The target was Carrier domain-containing protein.

Target sequence: MTDSAIDLSASDPAAEAAAGHAAAPDPELRARVLTGIGELLPRVLKRELAEVAENACLFDDLGLTSASTLELILELEDSLELQIDVEEIGEDDLRSVGSLADFVAGHTIGED

Starting nanobody binder, numbered sequentially along the chain: EVQLVESGGGLVQAGGSLRLSCVASGIDFPPFFQAWYRQPPGNERDWVATIVLRYREAADSVKGRFTVSRDNAKNTLYLQMNSLEPEDTATYYCWDILTRIWGQGTLVTVSS

Structure prediction before any mutation:
Amino acid sequence: MTDSAIDLSASDPAAEAAAGHAAAPDPELRARVLTGIGELLPRVLKRELAEVAENACLFDDLGLTSASTLELILELEDSLELQIDVEEIGEDDLRSVGSLADFVAGHTIGED
Amino acid sequence: EVQLVESGGGLVQAGGSLRLSCVASGIDFPPFFQAWYRQPPGNERDWVATIVLRYREAADSVKGRFTVSRDNAKNTLYLQMNSLEPEDTATYYCWDILTRIWGQGTLVTVSS
Repeated sequence: MTDSAIDLSASDPAAEAAAGHAAAPDPELRARVLTGIGELLPRVLKRELAEVAENACLFDDLGLTSASTLELILELEDSLELQIDVEEIGEDDLRSVGSLADFVAGHTIGED
Repeated sequence: EVQLVESGGGLVQAGGSLRLSCVASGIDFPPFFQAWYRQPPGNERDWVATIVLRYREAADSVKGRFTVSRDNAKNTLYLQMNSLEPEDTATYYCWDILTRIWGQGTLVTVSS
């Protein structure tokens, strides 16, 4: 981030709430997750892909299956060196590339 | 301690059926992100079937013969195996994304 957004106001309750409740994931982490998803999708789907839009539906548009979805999540954890809180994941979080990125960026389990 | 316990294996004639079960001890089993694998004698562990939320998939070699399912009330993962062939002989393992562990497995032997 080269933007002045790094200058956090300690008195801003909205910034505090976003950090504490994952209502707005860290943009840098979200970008890393999006990049990771884009790099992994061709491998887990075993085919070449053109540009993948954030609103692309994982199952209906991209053709993920239960096996490739599981593989994607595990490979994301390895690639990004993080642990995803999979107990919180629901069907809406698996709807699209963007929703998965939002979930992952907002639901990591701390390093243990 | 958390353990995965597979059961239901045994010796069966070709064309027969078996139903494998998997339960977790020490935790409630998450209902959504689970898989069956098998390890034929002298070979590597191969994927068999996956259930992710409501989505289910089986490997091409067993598709139409094996069905993965889950009984949420019993916290039990199942693998229904029909039309068994000698090539299905293997130790069968369940796996889930929350525990990330393997049990001891259950041996299935299919004789001609």

All structures and binding outcomes here were computed, and none was checked by experiment.

In the E57D mutant, the predicted bond with the target was stronger than in the starting design. In CDR2, E57 had hydrogen-bonded to the target's T65, S66 and A67, where a loop enters a helix. D57 kept the bonds to T65 and S66 and lost the one to the A67 backbone. The contacts did not explain the gain, though a shorter acid may cost less to hold in place. E57D was carried forward.

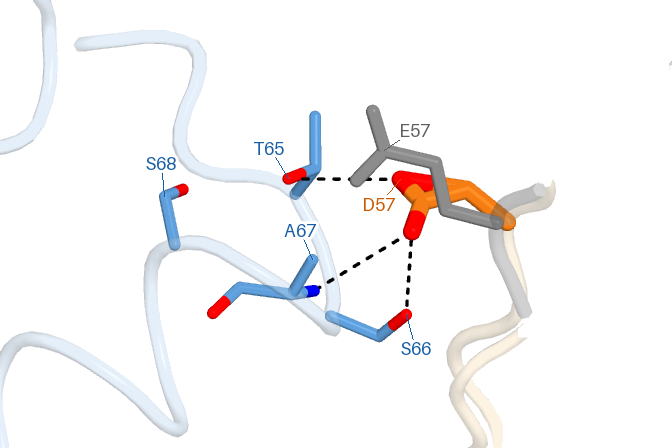
E57D beside the target's T65, S66 and A67, with the old side chain gray, the new one orange and target residues blue. In every panel, a dashed line is a polar contact in that particular model; the text follows the consensus of the predictions, so the two can differ.

The R54D mutant was predicted to bind less strongly than the best design so far. R54, in CDR2, had rested against the target's E91 and formed a salt bridge with it, whereas D54 made no lasting contact. The substitution presumably traded an attraction for a repulsion between like charges.

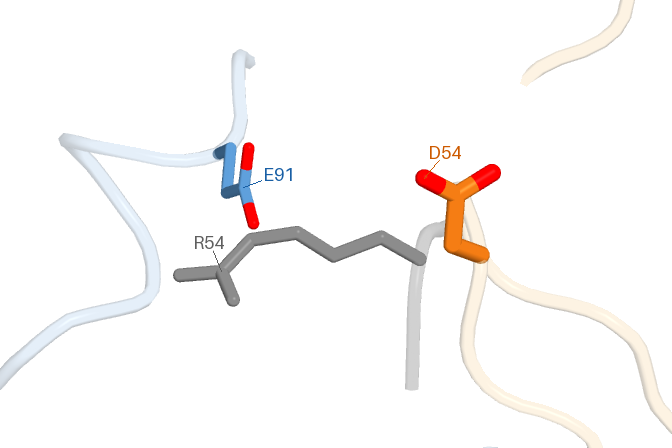
R54D with the target's E91.

The binder with R54K was predicted to hold the target about as avidly as the best design so far. Lysine preserved both the packing and the salt bridge with the target's E91, suggesting that a long, positive side chain mattered more than arginine itself. R54 was retained.

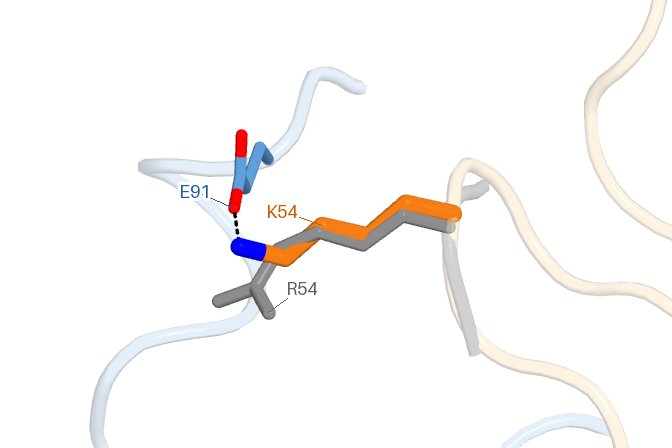
R54K with the target's E91.

Predicted affinity for the I51H mutant fell sharply. I51, in CDR2, had only grazed the target's S66, yet with histidine there the complex could not be modelled reliably. So slight a contact could hardly explain this; the isoleucine may instead have supported the loop's shape.

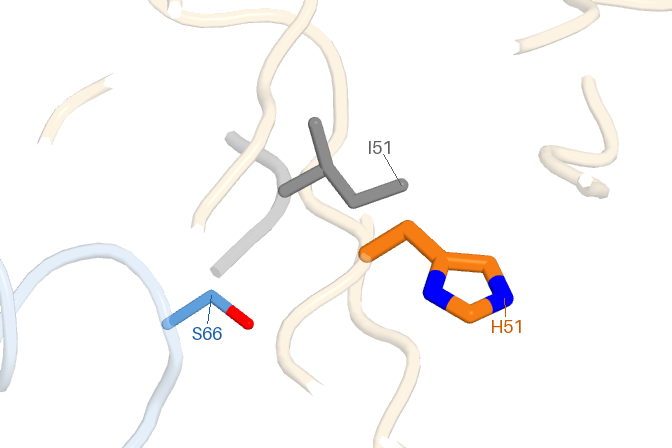
I51H near the target's S66.

Given D57S, the binder was expected to fall far short of the best design so far. Serine hydrogen-bonded to the target's S66 and the A67 backbone, but gave up the aspartate's bond and packing with T65. The T65 contact may have been the critical one, or the negative charge may have mattered, since the start of a helix generally favors a nearby acid.

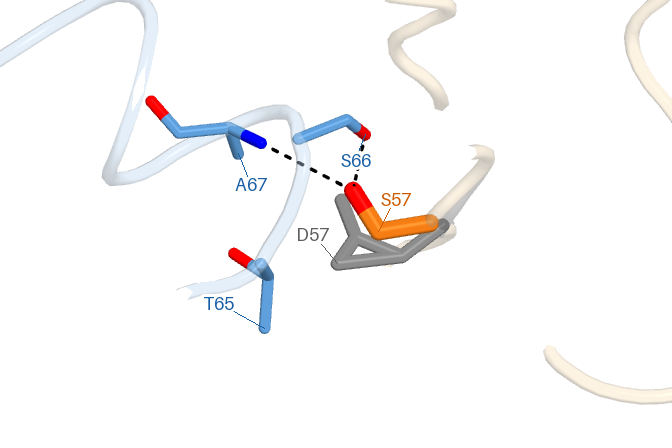
D57S with the target's T65, S66 and A67.

The V52L/Y55R mutant brought a loss in predicted affinity. In CDR2, L52 extended the valine's contact with the target's S66 to T69 and L94, while R55 kept the tyrosine's contact with the target's F59 but left S66. The binder's T50 also lost its packing and backbone hydrogen bond with S66, although D57 gained contacts there. Rearrangement around this serine may have outweighed the added packing, but neither substitution could be blamed alone.

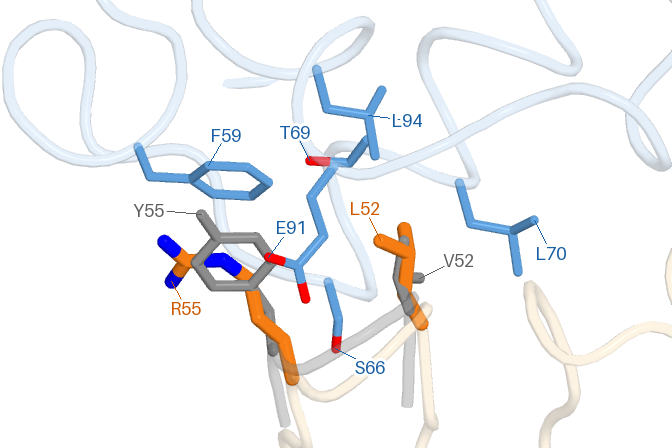
V52L/Y55R with target residues including F59, S66, T69 and L94.

In the T50W mutant, the predicted bond with the target was far weaker than in the best design so far. T50, in CDR2, had sat against the target's S66, A67 and L70, with a backbone hydrogen bond to S66. Tryptophan yielded no dependable binding arrangement, most likely because its large ring could not fit so close to the helix.

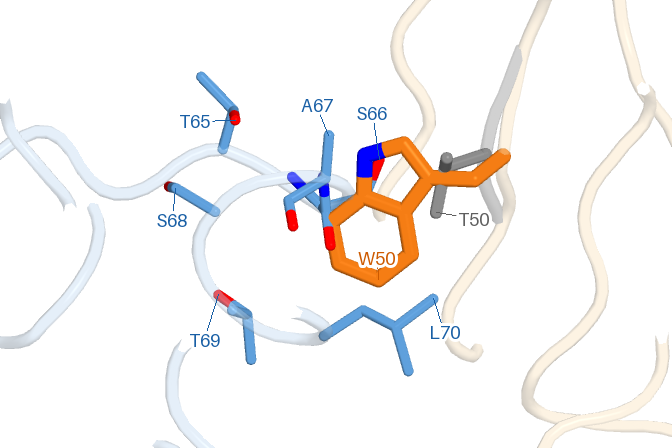
T50W laid onto the earlier design's pose, with target residues including S66, A67 and L70.

The F29S/L53F mutant was expected to bind more strongly than the best design so far. In CDR1, F29 had made no consistent contact, whereas S29 touched and hydrogen-bonded to the target's E87. In CDR2, F53 kept the leucine's contacts with the target's G90, E91 and L94 and also reached I89. The hydroxyl, the broader ring or both could have helped, and the pair was carried forward.

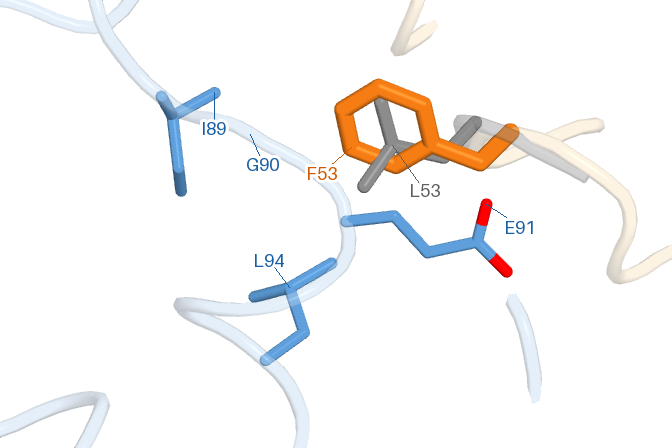
L53F with the target's I89, G90, E91 and L94.

The binder with P31R was predicted to hold the target more avidly than the best design so far. Neither proline nor arginine at this CDR1 position contacted the target steadily. Elsewhere, the binder's F33 gained packing on the target's I73, while its L98 lost contact with V86. The benefit may have been indirect, through a freer loop or a positive charge facing an acidic target. P31R was carried forward.

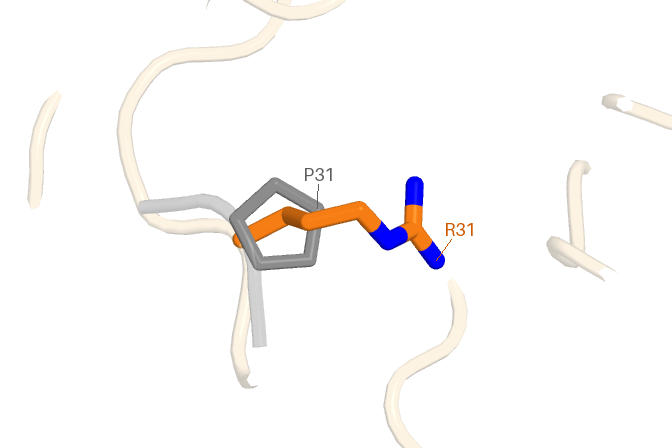
P31R, with no target residue close enough to be drawn.

Predicted affinity for the L98F mutant went down. In CDR3, phenylalanine added the target's V86 to the leucine's contact with E87. However, the binder's S29 stopped packing on E87, and its D57 lost the hydrogen bond to the target's T65. The larger ring may have nudged the binder away from more useful contacts.

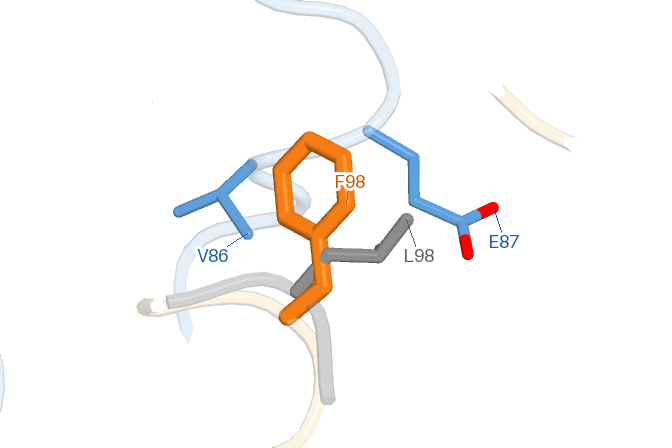
L98F with the target's V86 and E87.

Given V52L/I97V, the binder was expected to fall well below the best design so far. L52 again reached the target's T69 and L94. In CDR3, I97 had covered the target's L70, I73, L74 and V86, but valine touched only L70, and the binder's F33 slipped off I89 and L94. New contacts, including a salt bridge from the binder's R31 to the target's E87, did not compensate. Thinner hydrophobic packing was a plausible cause, though neither substitution was tested alone.

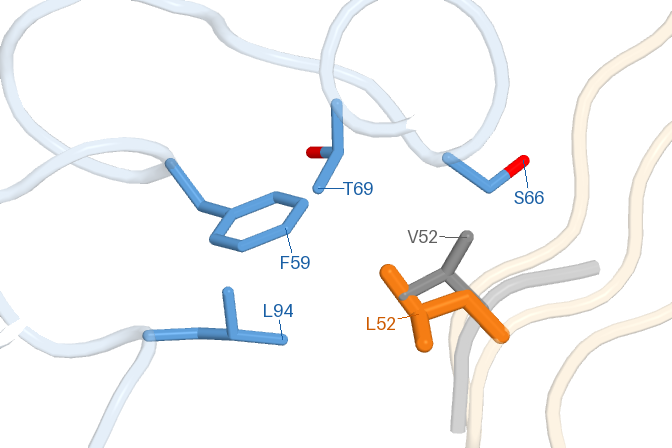
V52L with the target's F59, S66, T69 and L94.

The F33V mutant meant a loss in predicted affinity. The CDR1 phenylalanine had spanned the target's L70, I73, I89 and L94, while valine reached only L70. Although still hydrophobic, it was apparently too small to cover this patch.

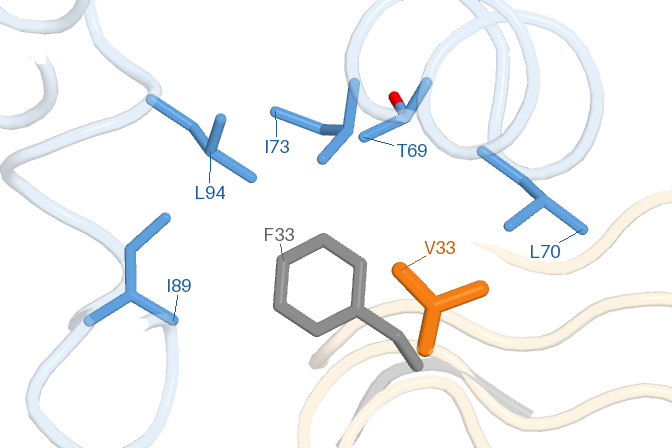
F33V with target residues including L70, I73, I89 and L94.

In the R54P mutant, the predicted bond with the target was much weaker than in the best design so far, and no credible complex emerged. Like aspartate, proline could not form a salt bridge with the target's E91. Its rigid backbone may also have distorted CDR2.

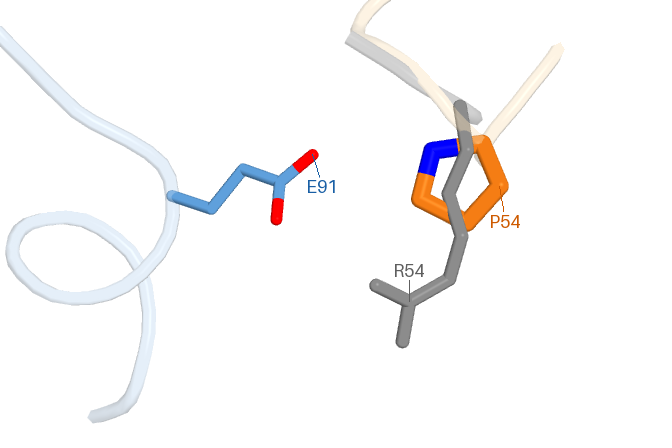
R54P with the target's E91.

The I51P mutant was predicted to bind less strongly than the best design so far. The isoleucine's faint contact with the target's S66 disappeared, and the binder shifted. Its R31 gained a salt bridge with the target's E77, but S29 lost hold of the target's E87 and F33 moved from I73 to L74. As with histidine, the result suggested that I51 helped shape and position the binding surface.

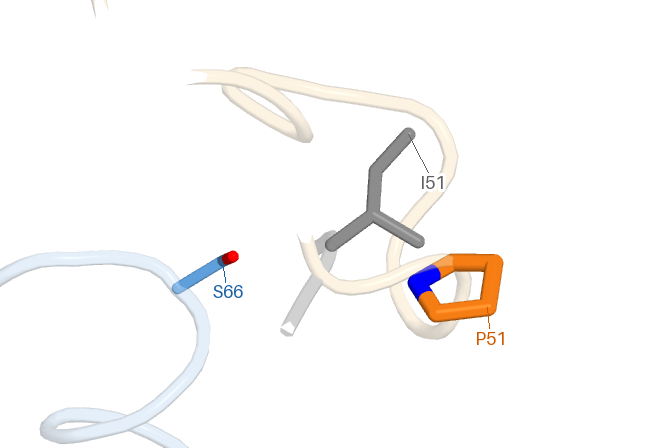
I51P near the target's S66.

The binder with F33L/D57L was predicted to hold the target far less avidly than the best design so far, and it could not be placed with confidence. The substitutions removed both the ring covering the target's hydrophobic patch and the acid bonded to its T65. Each position had already proved sensitive, so either could have been responsible.

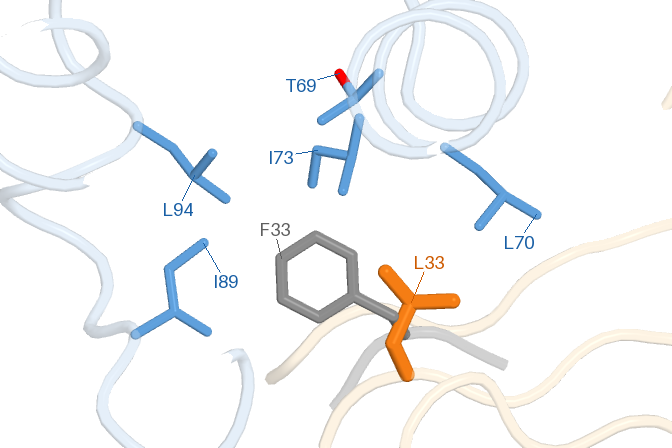
F33L with target residues including L70, I73, I89 and L94.

Predicted affinity for the W95E mutant dropped steeply. W95, in CDR3, had lain against the target's L70 and L74, whereas glutamate found no stable partner. The binder's F33 and T50 also lost contact with the target's I73 and L70, respectively. A charged side chain was presumably ill suited to this nonpolar surface, and losing the ring seemed to loosen the surrounding packing.

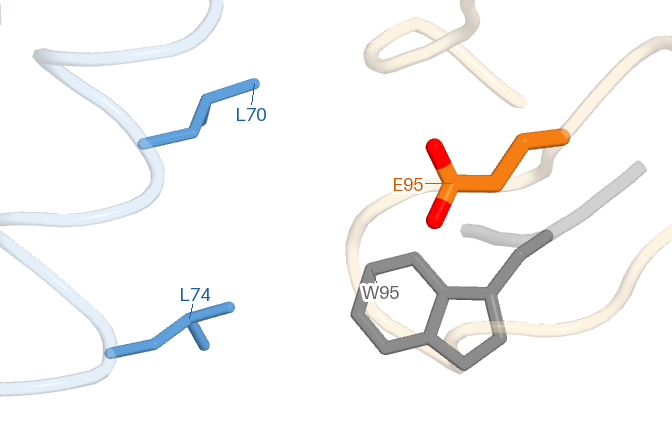
W95E with the target's L70 and L74.

The best design overall carried F29S/P31R/L53F/E57D and was predicted to bind far better than the starting nanobody, with a confidently modelled interface.

Final sequence: EVQLVESGGGLVQAGGSLRLSCVASGIDSPRFFQAWYRQPPGNERDWVATIVFRYRDAADSVKGRFTVSRDNAKNTLYLQMNSLEPEDTATYYCWDILTRIWGQGTLVTVSS

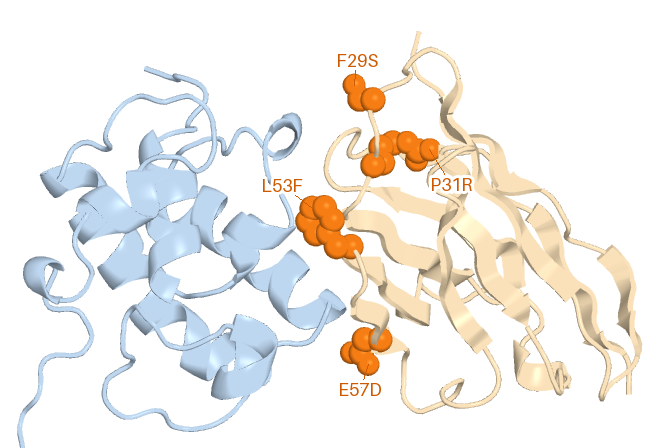
The whole final complex, with the target pale blue, the binder pale orange and the side chains that differ from the start as orange spheres.

The predictions favored full hydrophobic coverage of the target's L70, I73, L74, V86, I89 and L94. The binder supplied it through aromatic rings at F33 and W95, together with I97. Designs with smaller side chains at these positions, or an acid at 95, fared worse.

Around that patch, the predictions favored specific polar partners. Binder position 57 did best with aspartate against the target's T65 and S66, and position 54 with arginine or lysine against its E91. Serine at 29, bonded to the target's E87, and phenylalanine at 53, over its G90, E91 and L94, were favored as a pair. Arginine at 31 helped without a steady contact. The binder's W47 on the target's A67, and its R100 salt bridge to E77, remained in place but were never varied.

The predictions also favored keeping the binder's compact T50, its I51 and its L98. The choices to avoid were bulky rings at 50 or 98, histidine or proline at 51, an acid or proline at 54, and loss of the acid at 57. Both mutants carrying V52L also fared worse, so added contacts were not enough when established ones were lost.